Student: How does an antibody grip a helical surface that sets a cluster of glutamates beside exposed hydrophobic side chains? The target is a YdeI/OmpD-associated family protein from Flavobacterium, possibly a single domain.

Target: MIHLAPDESTYGMPISEEFQEVLASDPEGSDWFHQLTPGKQRSLLHVINKIKSSQLKIQRSFVILEHLKRQQGKLDYQILNQDIKAFNEKMSL

Starting antibody Fv: VH: EVKLVESGPELKKPGETVKISCKASGFTSKAKNMNWVKQAPGKGLKWMGWINIKTATPTYADDFKGRFAFSLETSASTAYLQINNLKNEDTATYFCARGFRRSPHLDYWGQGTTLTVSS VL: DIVMTQAPATLSVTPGDRVSLSCRASQSVGTFLYWYQQKSHESPRLLLKYAVFLASGIPSRFSGSGSGSDFTLTINSVEPEDVGMYYCQNGDQLSVTFGGGTKLEIK

Backbone model:
Amino acid sequence: MIHLAPDESTYGMPISEEFQEVLASDPEGSDWFHQLTPGKQRSLLHVINKIKSSQLKIQRSFVILEHLKRQQGKLDYQILNQDIKAFNEKMSL
Amino acid sequence: EVKLVESGPELKKPGETVKISCKASGFTSKAKNMNWVKQAPGKGLKWMGWINIKTATPTYADDFKGRFAFSLETSASTAYLQINNLKNEDTATYFCARGFRRSPHLDYWGQGTTLTVSS
Amino acid sequence: DIVMTQAPATLSVTPGDRVSLSCRASQSVGTFLYWYQQKSHESPRLLLKYAVFLASGIPSRFSGSGSGSDFTLTINSVEPEDVGMYYCQNGDQLSVTFGGGTKLEIK
Repeated sequence: MIHLAPDESTYGMPISEEFQEVLASDPEGSDWFHQLTPGKQRSLLHVINKIKSSQLKIQRSFVILEHLKRQQGKLDYQILNQDIKAFNEKMSL
Repeated sequence: EVKLVESGPELKKPGETVKISCKASGFTSKAKNMNWVKQAPGKGLKWMGWINIKTATPTYADDFKGRFAFSLETSASTAYLQINNLKNEDTATYFCARGFRRSPHLDYWGQGTTLTVSS
Repeated sequence: DIVMTQAPATLSVTPGDRVSLSCRASQSVGTFLYWYQQKSHESPRLLLKYAVFLASGIPSRFSGSGSGSDFTLTINSVEPEDVGMYYCQNGDQLSVTFGGGTKLEIK
């Protein structure tokens, strides 16, 4: 099969439809994500891609982009993990 | 950036047909669905359905299966709502709104098209 | 079909008040809950995504909470420009459903 998944070529790995939609709906967050180094972009794609639930992929995508906005584009996994925990507690997840 | 501009107000009689347009600037296949929403005078928002922008496949809410048709003219970046055999109860403002398949929220809205159906 | 019930139907407030608007789903919708503002003679405007995330350009006085079937929109300090209708919305890959709305007005 010829490679027909352009999202894989853009980042060097797949991007889920869920994250594509979240990026499209959040121009500011998308700008911060695309200003990350390619390695950091792939790191975040991996975090999302290993999730099985479509609903959880979307939720995690929003949390990631809100983190990038709050941190002005500086990806900090310790703070991101705190943001994920805070979101889950707020949503009773 | 997505901007949605709808066609102007319509005054119709029962039994007639109307075709409302919604022209998108920035309209792309990544904007997954174009939604149609009805608001009768003094009433709330009622979802009519959507059309998949890539496949042109419509989905209609139960109350809008029949006289209502969604279509696309991709070359003009325009979505259409057609209402056949107009009834007085079709009097409303009709909005187009961009939405998504996986996260169905409506982030950009047209300005609305007012339709009046009266004898 | 999911029924979205909003309360109160009308809320009359004074500028500066902290107000809360309720949205209740007839069954769990997880966090797939969205809020819209519609000012008189305008189209709706997306306020909140996934119950809690502010849409682009929305003032920070707006906030959301809840999950499952019970959700709240809070305006921390109401401004006169906040007058209008507020709708909650749930959706999945098959359908979209709006609540009946809450009218916010200034005394």

Tutor: Burying carboxylates is costly without polar partners, while hydrophobic groups favor being covered. Initially, heavy CDR-H3 faces target Glu17, Glu18 and Glu21, and light CDR-L2 covers target Ile58, Phe62 and Phe87. Numbering is sequential along each chain. All structures and binding effects here come from prediction, not laboratory measurement.

Student: The first candidate combines heavy Met34 to Ile with light Phe32 to Lys. Beneficial, detrimental or neutral?

Tutor: Beneficial, as predicted, so it becomes the working design. Heavy position 34 makes no consistent target contact either way. Light Phe32 lay against target Gln55 and Ile58; lysine only grazes Gln55, which light Tyr50 now contacts. These contacts don't explain the gain, and neither substitution can take sole credit.

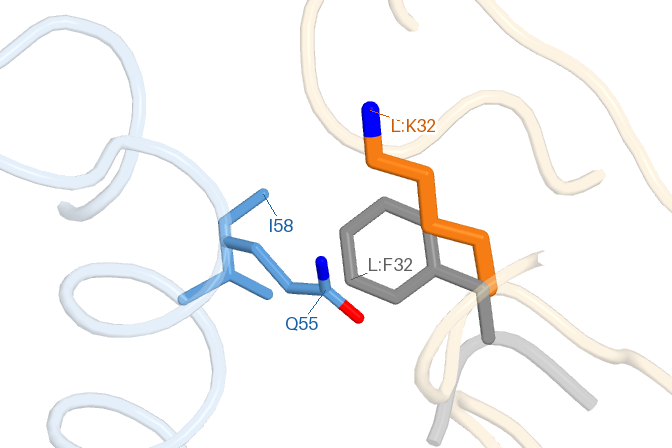
Light Phe32 to Lys near target Gln55 and Ile58, with the old side chain gray, the new orange and target residues blue. Here and below, any dashes link polar atoms that lie close in one sampled model; the text counts only contacts that most of the models share.

Student: Does light Thr31 to Ile improve binding, or is it a liability?

Tutor: It's a large predicted liability. This CDR-L1 threonine hydrogen-bonds to target Gln59 and touches Met91. Isoleucine rests against both and Gln55, but cannot make the bond. Heavy Arg98, heavy Ser103 and light Tyr50 also lose contacts, so the cost may reflect a wider shift.

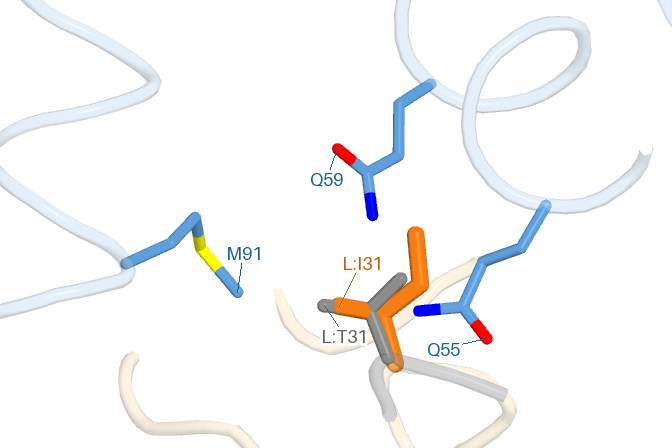
Light Thr31 to Ile with target Gln55, Gln59 and Met91.

Student: Does heavy Arg101 to Ser with light Val29 to Ile gain or lose affinity?

Tutor: Neither; predicted affinity is about unchanged. Serine trades the salt bridge to target Glu17 for hydrogen bonds to Glu17 and Glu21, keeping its backbone bond to Glu21. Light position 29 just brushes target Gln55 either way.

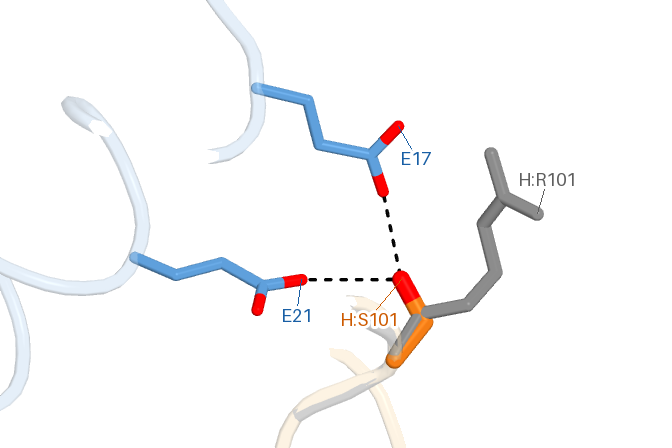
Heavy Arg101 to Ser with target Glu17 and Glu21.

Student: Does binding get worse or better with heavy Arg102 to Lys?

Tutor: Better, the prediction suggests, and we carry it forward. Lysine still lies along target Glu17, Glu18 and Glu21, keeping the Glu18 salt bridge and the backbone bond to Glu21, but losing the Glu17 bridge. Its slimmer tip may fit more easily, though the contacts don't establish that.

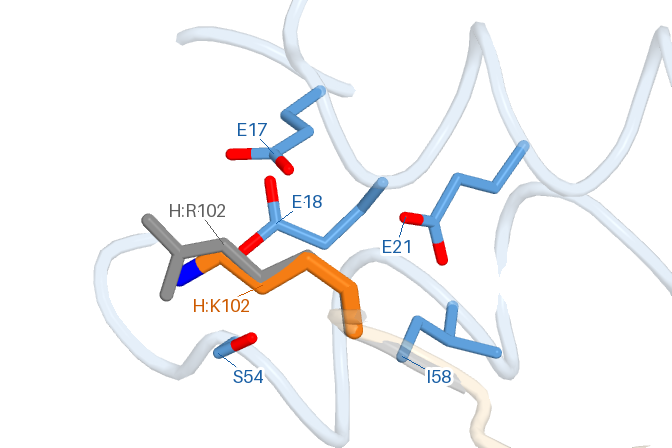
Heavy Arg102 to Lys with target Glu17, Glu18, Glu21, Ser54 and Ile58.

Student: After heavy Arg101 to Tyr and light Phe53 to Ile, does the antibody bind more or less avidly?

Tutor: Far less avidly, in the model. Tyrosine keeps the backbone bond to target Glu21 but loses the Glu17 salt bridge. In CDR-L2, isoleucine still touches target Phe62 and Phe87 but no longer Glu66. This candidate cannot separate the effects.

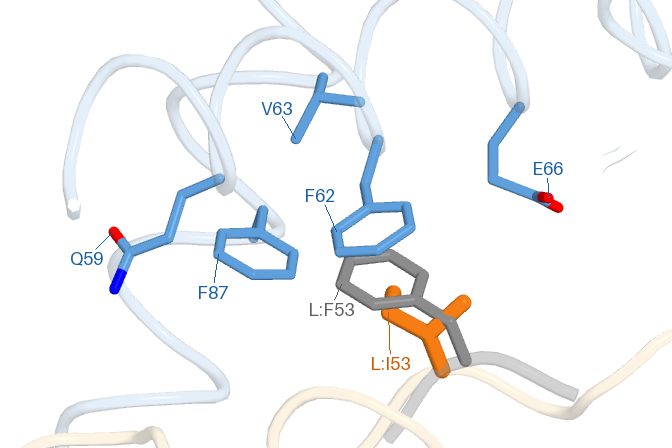
Light Phe53 to Ile with target Gln59, Phe62, Val63, Glu66 and Phe87.

Student: Which label fits heavy Lys102 to Leu with heavy Ser103 to Leu?

Tutor: Neutral, by prediction. Position 102 gives up its salt bridge to target Glu18. Position 103 loses its side-chain hydrogen bond to Glu21 but extends beyond Ile58 to Val22 and Phe62. Added hydrophobic burial may offset the lost polar bonds.

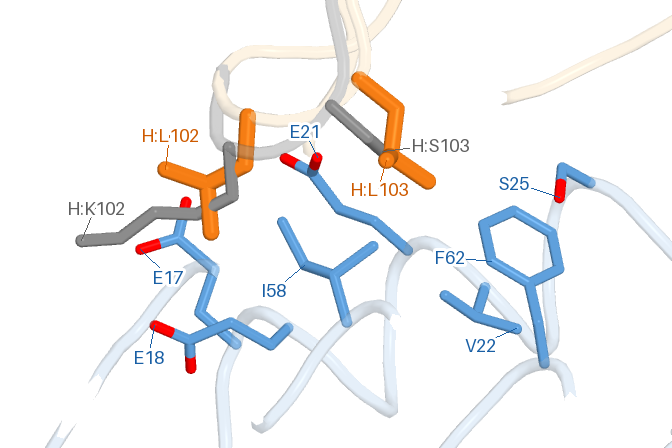
Heavy Lys102 to Leu and Ser103 to Leu with target Glu17, Glu18, Glu21, Val22, Ser25, Ile58 and Phe62.

Student: Is heavy Ser103 to Lys with light Gly30 to Ser an improvement or a liability?

Tutor: A severe predicted liability. The model cannot place the antibody reliably, so there are no new contacts to read. Heavy Ser103 sat against target Glu21 and Ile58, while light Gly30 skimmed Gln55. A charge beside Ile58 may be unwelcome, but replacing glycine could also strain CDR-L1.

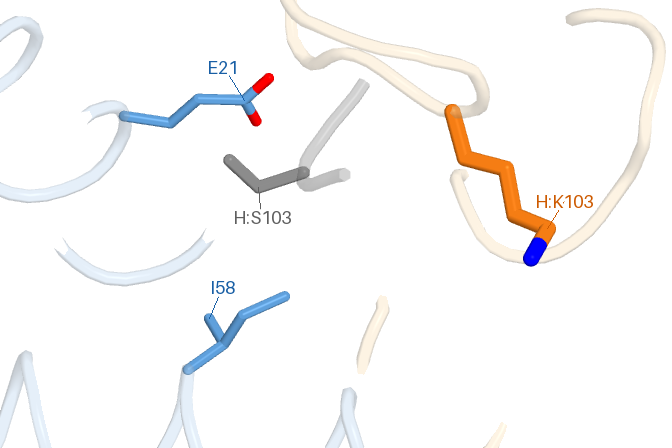
Heavy Ser103 to Lys, laid onto the earlier design's pose, with target Glu21 and Ile58.

Student: Is affinity gained or lost with heavy Pro104 to Gly?

Tutor: Neither, according to the prediction. Neither residue makes lasting target contact. Nearby, heavy His105 gains a hydrogen bond to target Ser25, while heavy Ser103 leaves Ile58. The loop seems to manage without proline's rigidity.

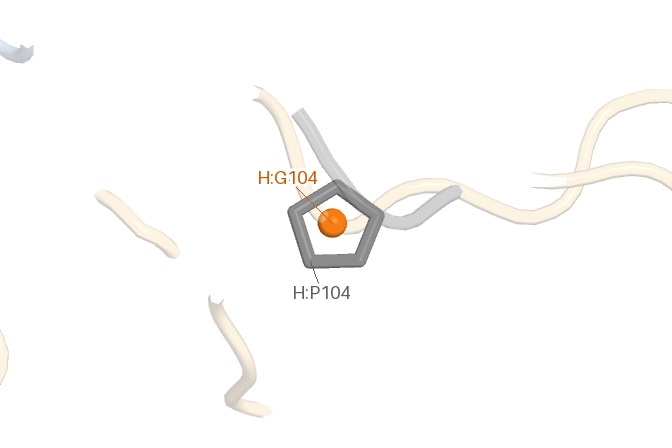
Heavy Pro104 to Gly, with no target residue close enough to draw.

Student: Is binding worse or better with heavy Phe100 to Tyr and light Tyr50 to Asn?

Tutor: Most likely neither, on the computed evidence. Tyrosine covers target Glu21, Ala24 and Ser25 as phenylalanine did. Asparagine keeps Phe62 but relinquishes Gln55, Ile58 and Gln59. A new salt bridge from heavy Lys32 to target Glu21 may compensate.

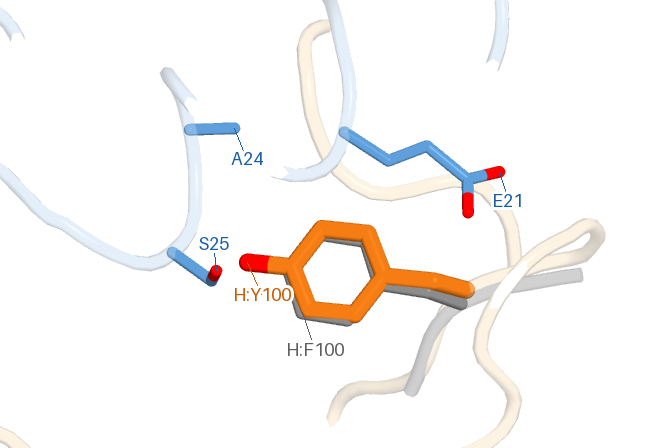
Heavy Phe100 to Tyr with target Glu21, Ala24 and Ser25.

Student: With light Phe53 to Ile alone, does it bind more or less avidly?

Tutor: Much less avidly, the model indicates. The ring spanned target Phe62, Glu66 and Phe87; isoleucine reaches only Phe62. A broad aromatic face apparently suits this patch, and its loss could account for the earlier drop alongside heavy Tyr101.

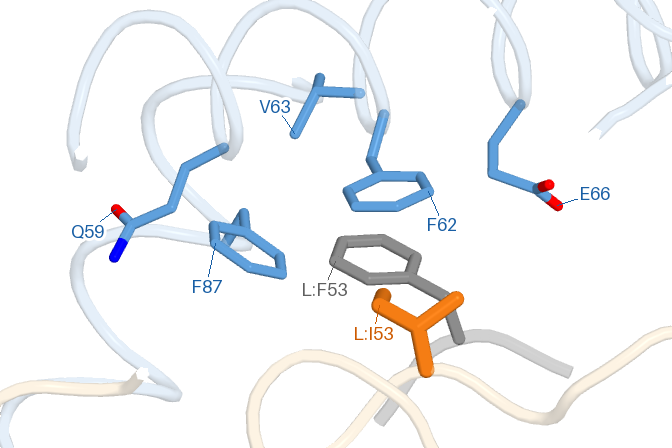
Light Phe53 to Ile with target Gln59, Phe62, Val63, Glu66 and Phe87.

Student: Is heavy Arg101 to Pro beneficial, detrimental or neutral?

Tutor: Neutral, as modelled. Proline only grazes target Glu17 and Glu21, losing both the salt bridge and the backbone bond. Heavy His105 and light Tyr50 gain hydrogen bonds elsewhere, perhaps compensating. Arginine looks dispensable here.

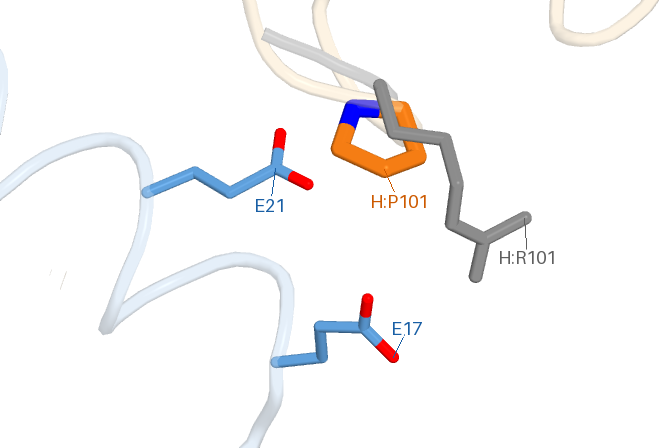
Heavy Arg101 to Pro with target Glu17 and Glu21.

Student: Does heavy Lys32 to Thr help binding or hinder it?

Tutor: It's predicted to hinder it greatly. In the working design, this CDR-H1 lysine lies against target Glu17 and Glu21, forming a salt bridge with Glu17. Threonine makes no stable contact, presumably lacking both the reach and the charge.

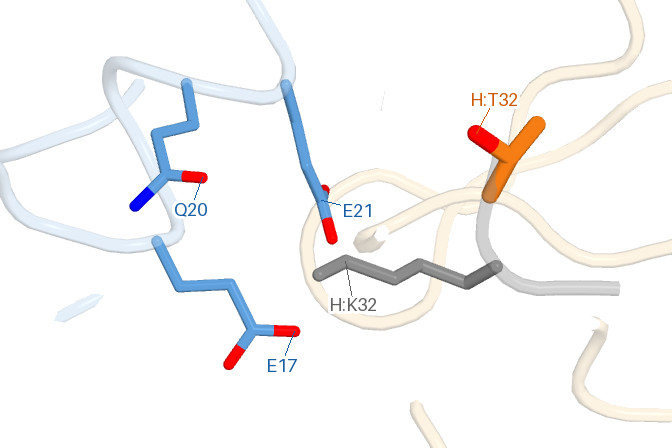
Heavy Lys32 to Thr with target Glu17, Gln20 and Glu21.

Student: Does heavy Arg101 to Gly with heavy Ser103 to Val gain or lose affinity?

Tutor: It loses predicted affinity. Both backbone bonds to target Glu21 survive, but glycine drops the Glu17 salt bridge, and valine exchanges serine's hydrogen bond for contact with Glu21, Ile58 and Phe62. Glycine's flexibility or valine's branching might unsettle the loop; neither is isolated.

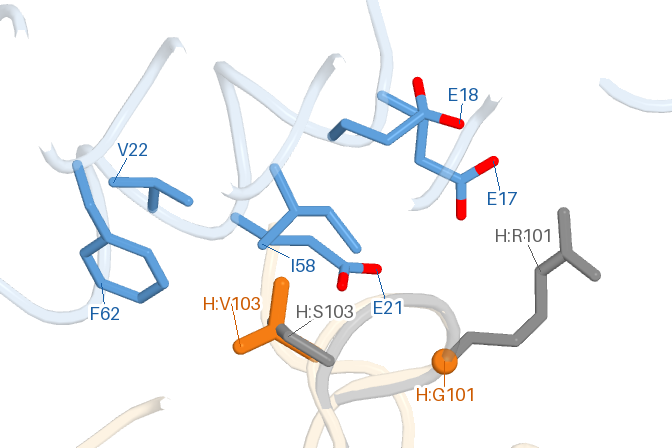
Heavy Arg101 to Gly and Ser103 to Val with target Glu17, Glu18, Glu21, Val22, Ile58 and Phe62.

Student: Worse or better with heavy Ser103 to Leu and heavy His105 to Phe?

Tutor: Better, by prediction, making this the working design. Leucine loses serine's side-chain bond but keeps the backbone bond to target Glu21 and the Ile58 contact, adding Val22. Histidine hardly reached Ser25, whereas phenylalanine settles against Ser25 and Phe62. Together they plausibly bury more hydrophobic surface.

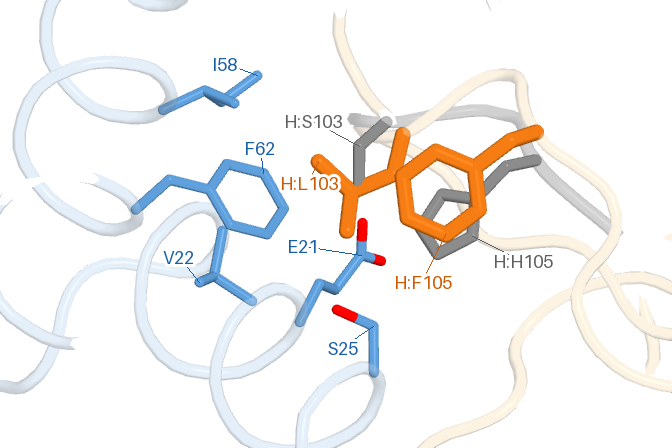
Heavy Ser103 to Leu and His105 to Phe with target Glu21, Val22, Ser25, Ile58 and Phe62.

Student: After heavy Phe100 to Val, is binding more or less avid?

Tutor: Far less avid, as computed. Valine keeps target Glu21 but loses Ala24 and Ser25. Heavy Arg101 and Leu103 lose their backbone bonds to Glu21, and light Lys49 its bond to Ser25. The ring may seat the whole loop, consistent with tyrosine being tolerated earlier.

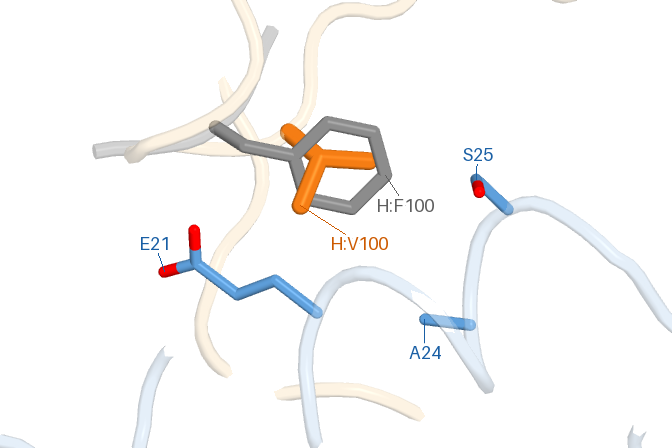
Heavy Phe100 to Val with target Glu21, Ala24 and Ser25.

Student: How would you label light Thr31 to Ile in the current working design?

Tutor: Neutral, in this prediction. Isoleucine again loses the hydrogen bond to target Gln59 while touching Gln59 and Met91, but contacts elsewhere now hold. The earlier penalty therefore seems to depend on the surrounding design rather than on that bond alone.

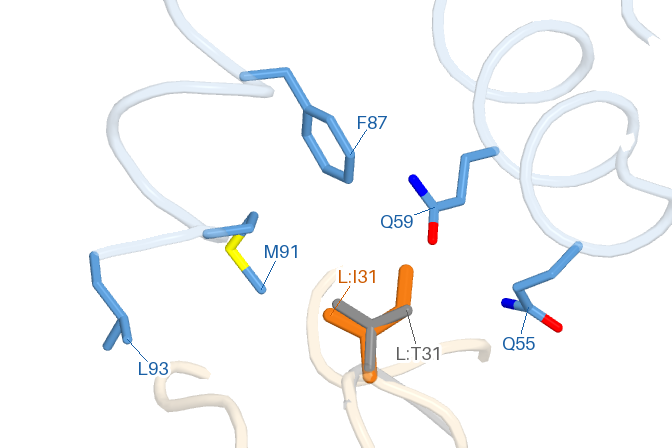
Light Thr31 to Ile with target Gln55, Gln59, Phe87, Met91 and Leu93.

Student: Which design comes out best overall?

Tutor: The one carrying heavy Met34 to Ile, Arg102 to Lys, Ser103 to Leu and His105 to Phe, plus light Phe32 to Lys. Its predicted binding is far better than the start's, with a confidently modelled interface.

Final design: VH: EVKLVESGPELKKPGETVKISCKASGFTSKAKNINWVKQAPGKGLKWMGWINIKTATPTYADDFKGRFAFSLETSASTAYLQINNLKNEDTATYFCARGFRKLPFLDYWGQGTTLTVSS VL: DIVMTQAPATLSVTPGDRVSLSCRASQSVGTKLYWYQQKSHESPRLLLKYAVFLASGIPSRFSGSGSGSDFTLTINSVEPEDVGMYYCQNGDQLSVTFGGGTKLEIK

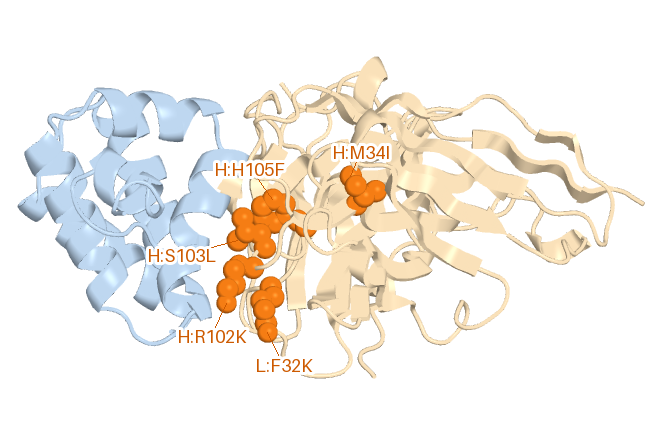
The final complex, with the target pale blue, the binder pale orange and side chains that differ from the start as orange spheres.

Student: What does this target want from a binder?

Tutor: The predictions favor aromatic rings at heavy 100, over target Glu21, Ala24 and Ser25, and at light 53, across target Phe62, Glu66 and Phe87. They favor heavy Leu103 and Phe105 together against target Val22, Ile58 and Phe62. Facing the glutamates, they prefer lysine to arginine at heavy 102, with the CDR-H3 backbone bonding to Glu21, while heavy 101 is more forgiving. Lysine is also favored over threonine at heavy 32, although it makes no steady contact in the final model.

They argue against shrinking either ring to a branched aliphatic side chain and, less certainly, against lysine at heavy 103. At light 31, threonine is the safer choice, since isoleucine is tolerated in one setting and costly in another.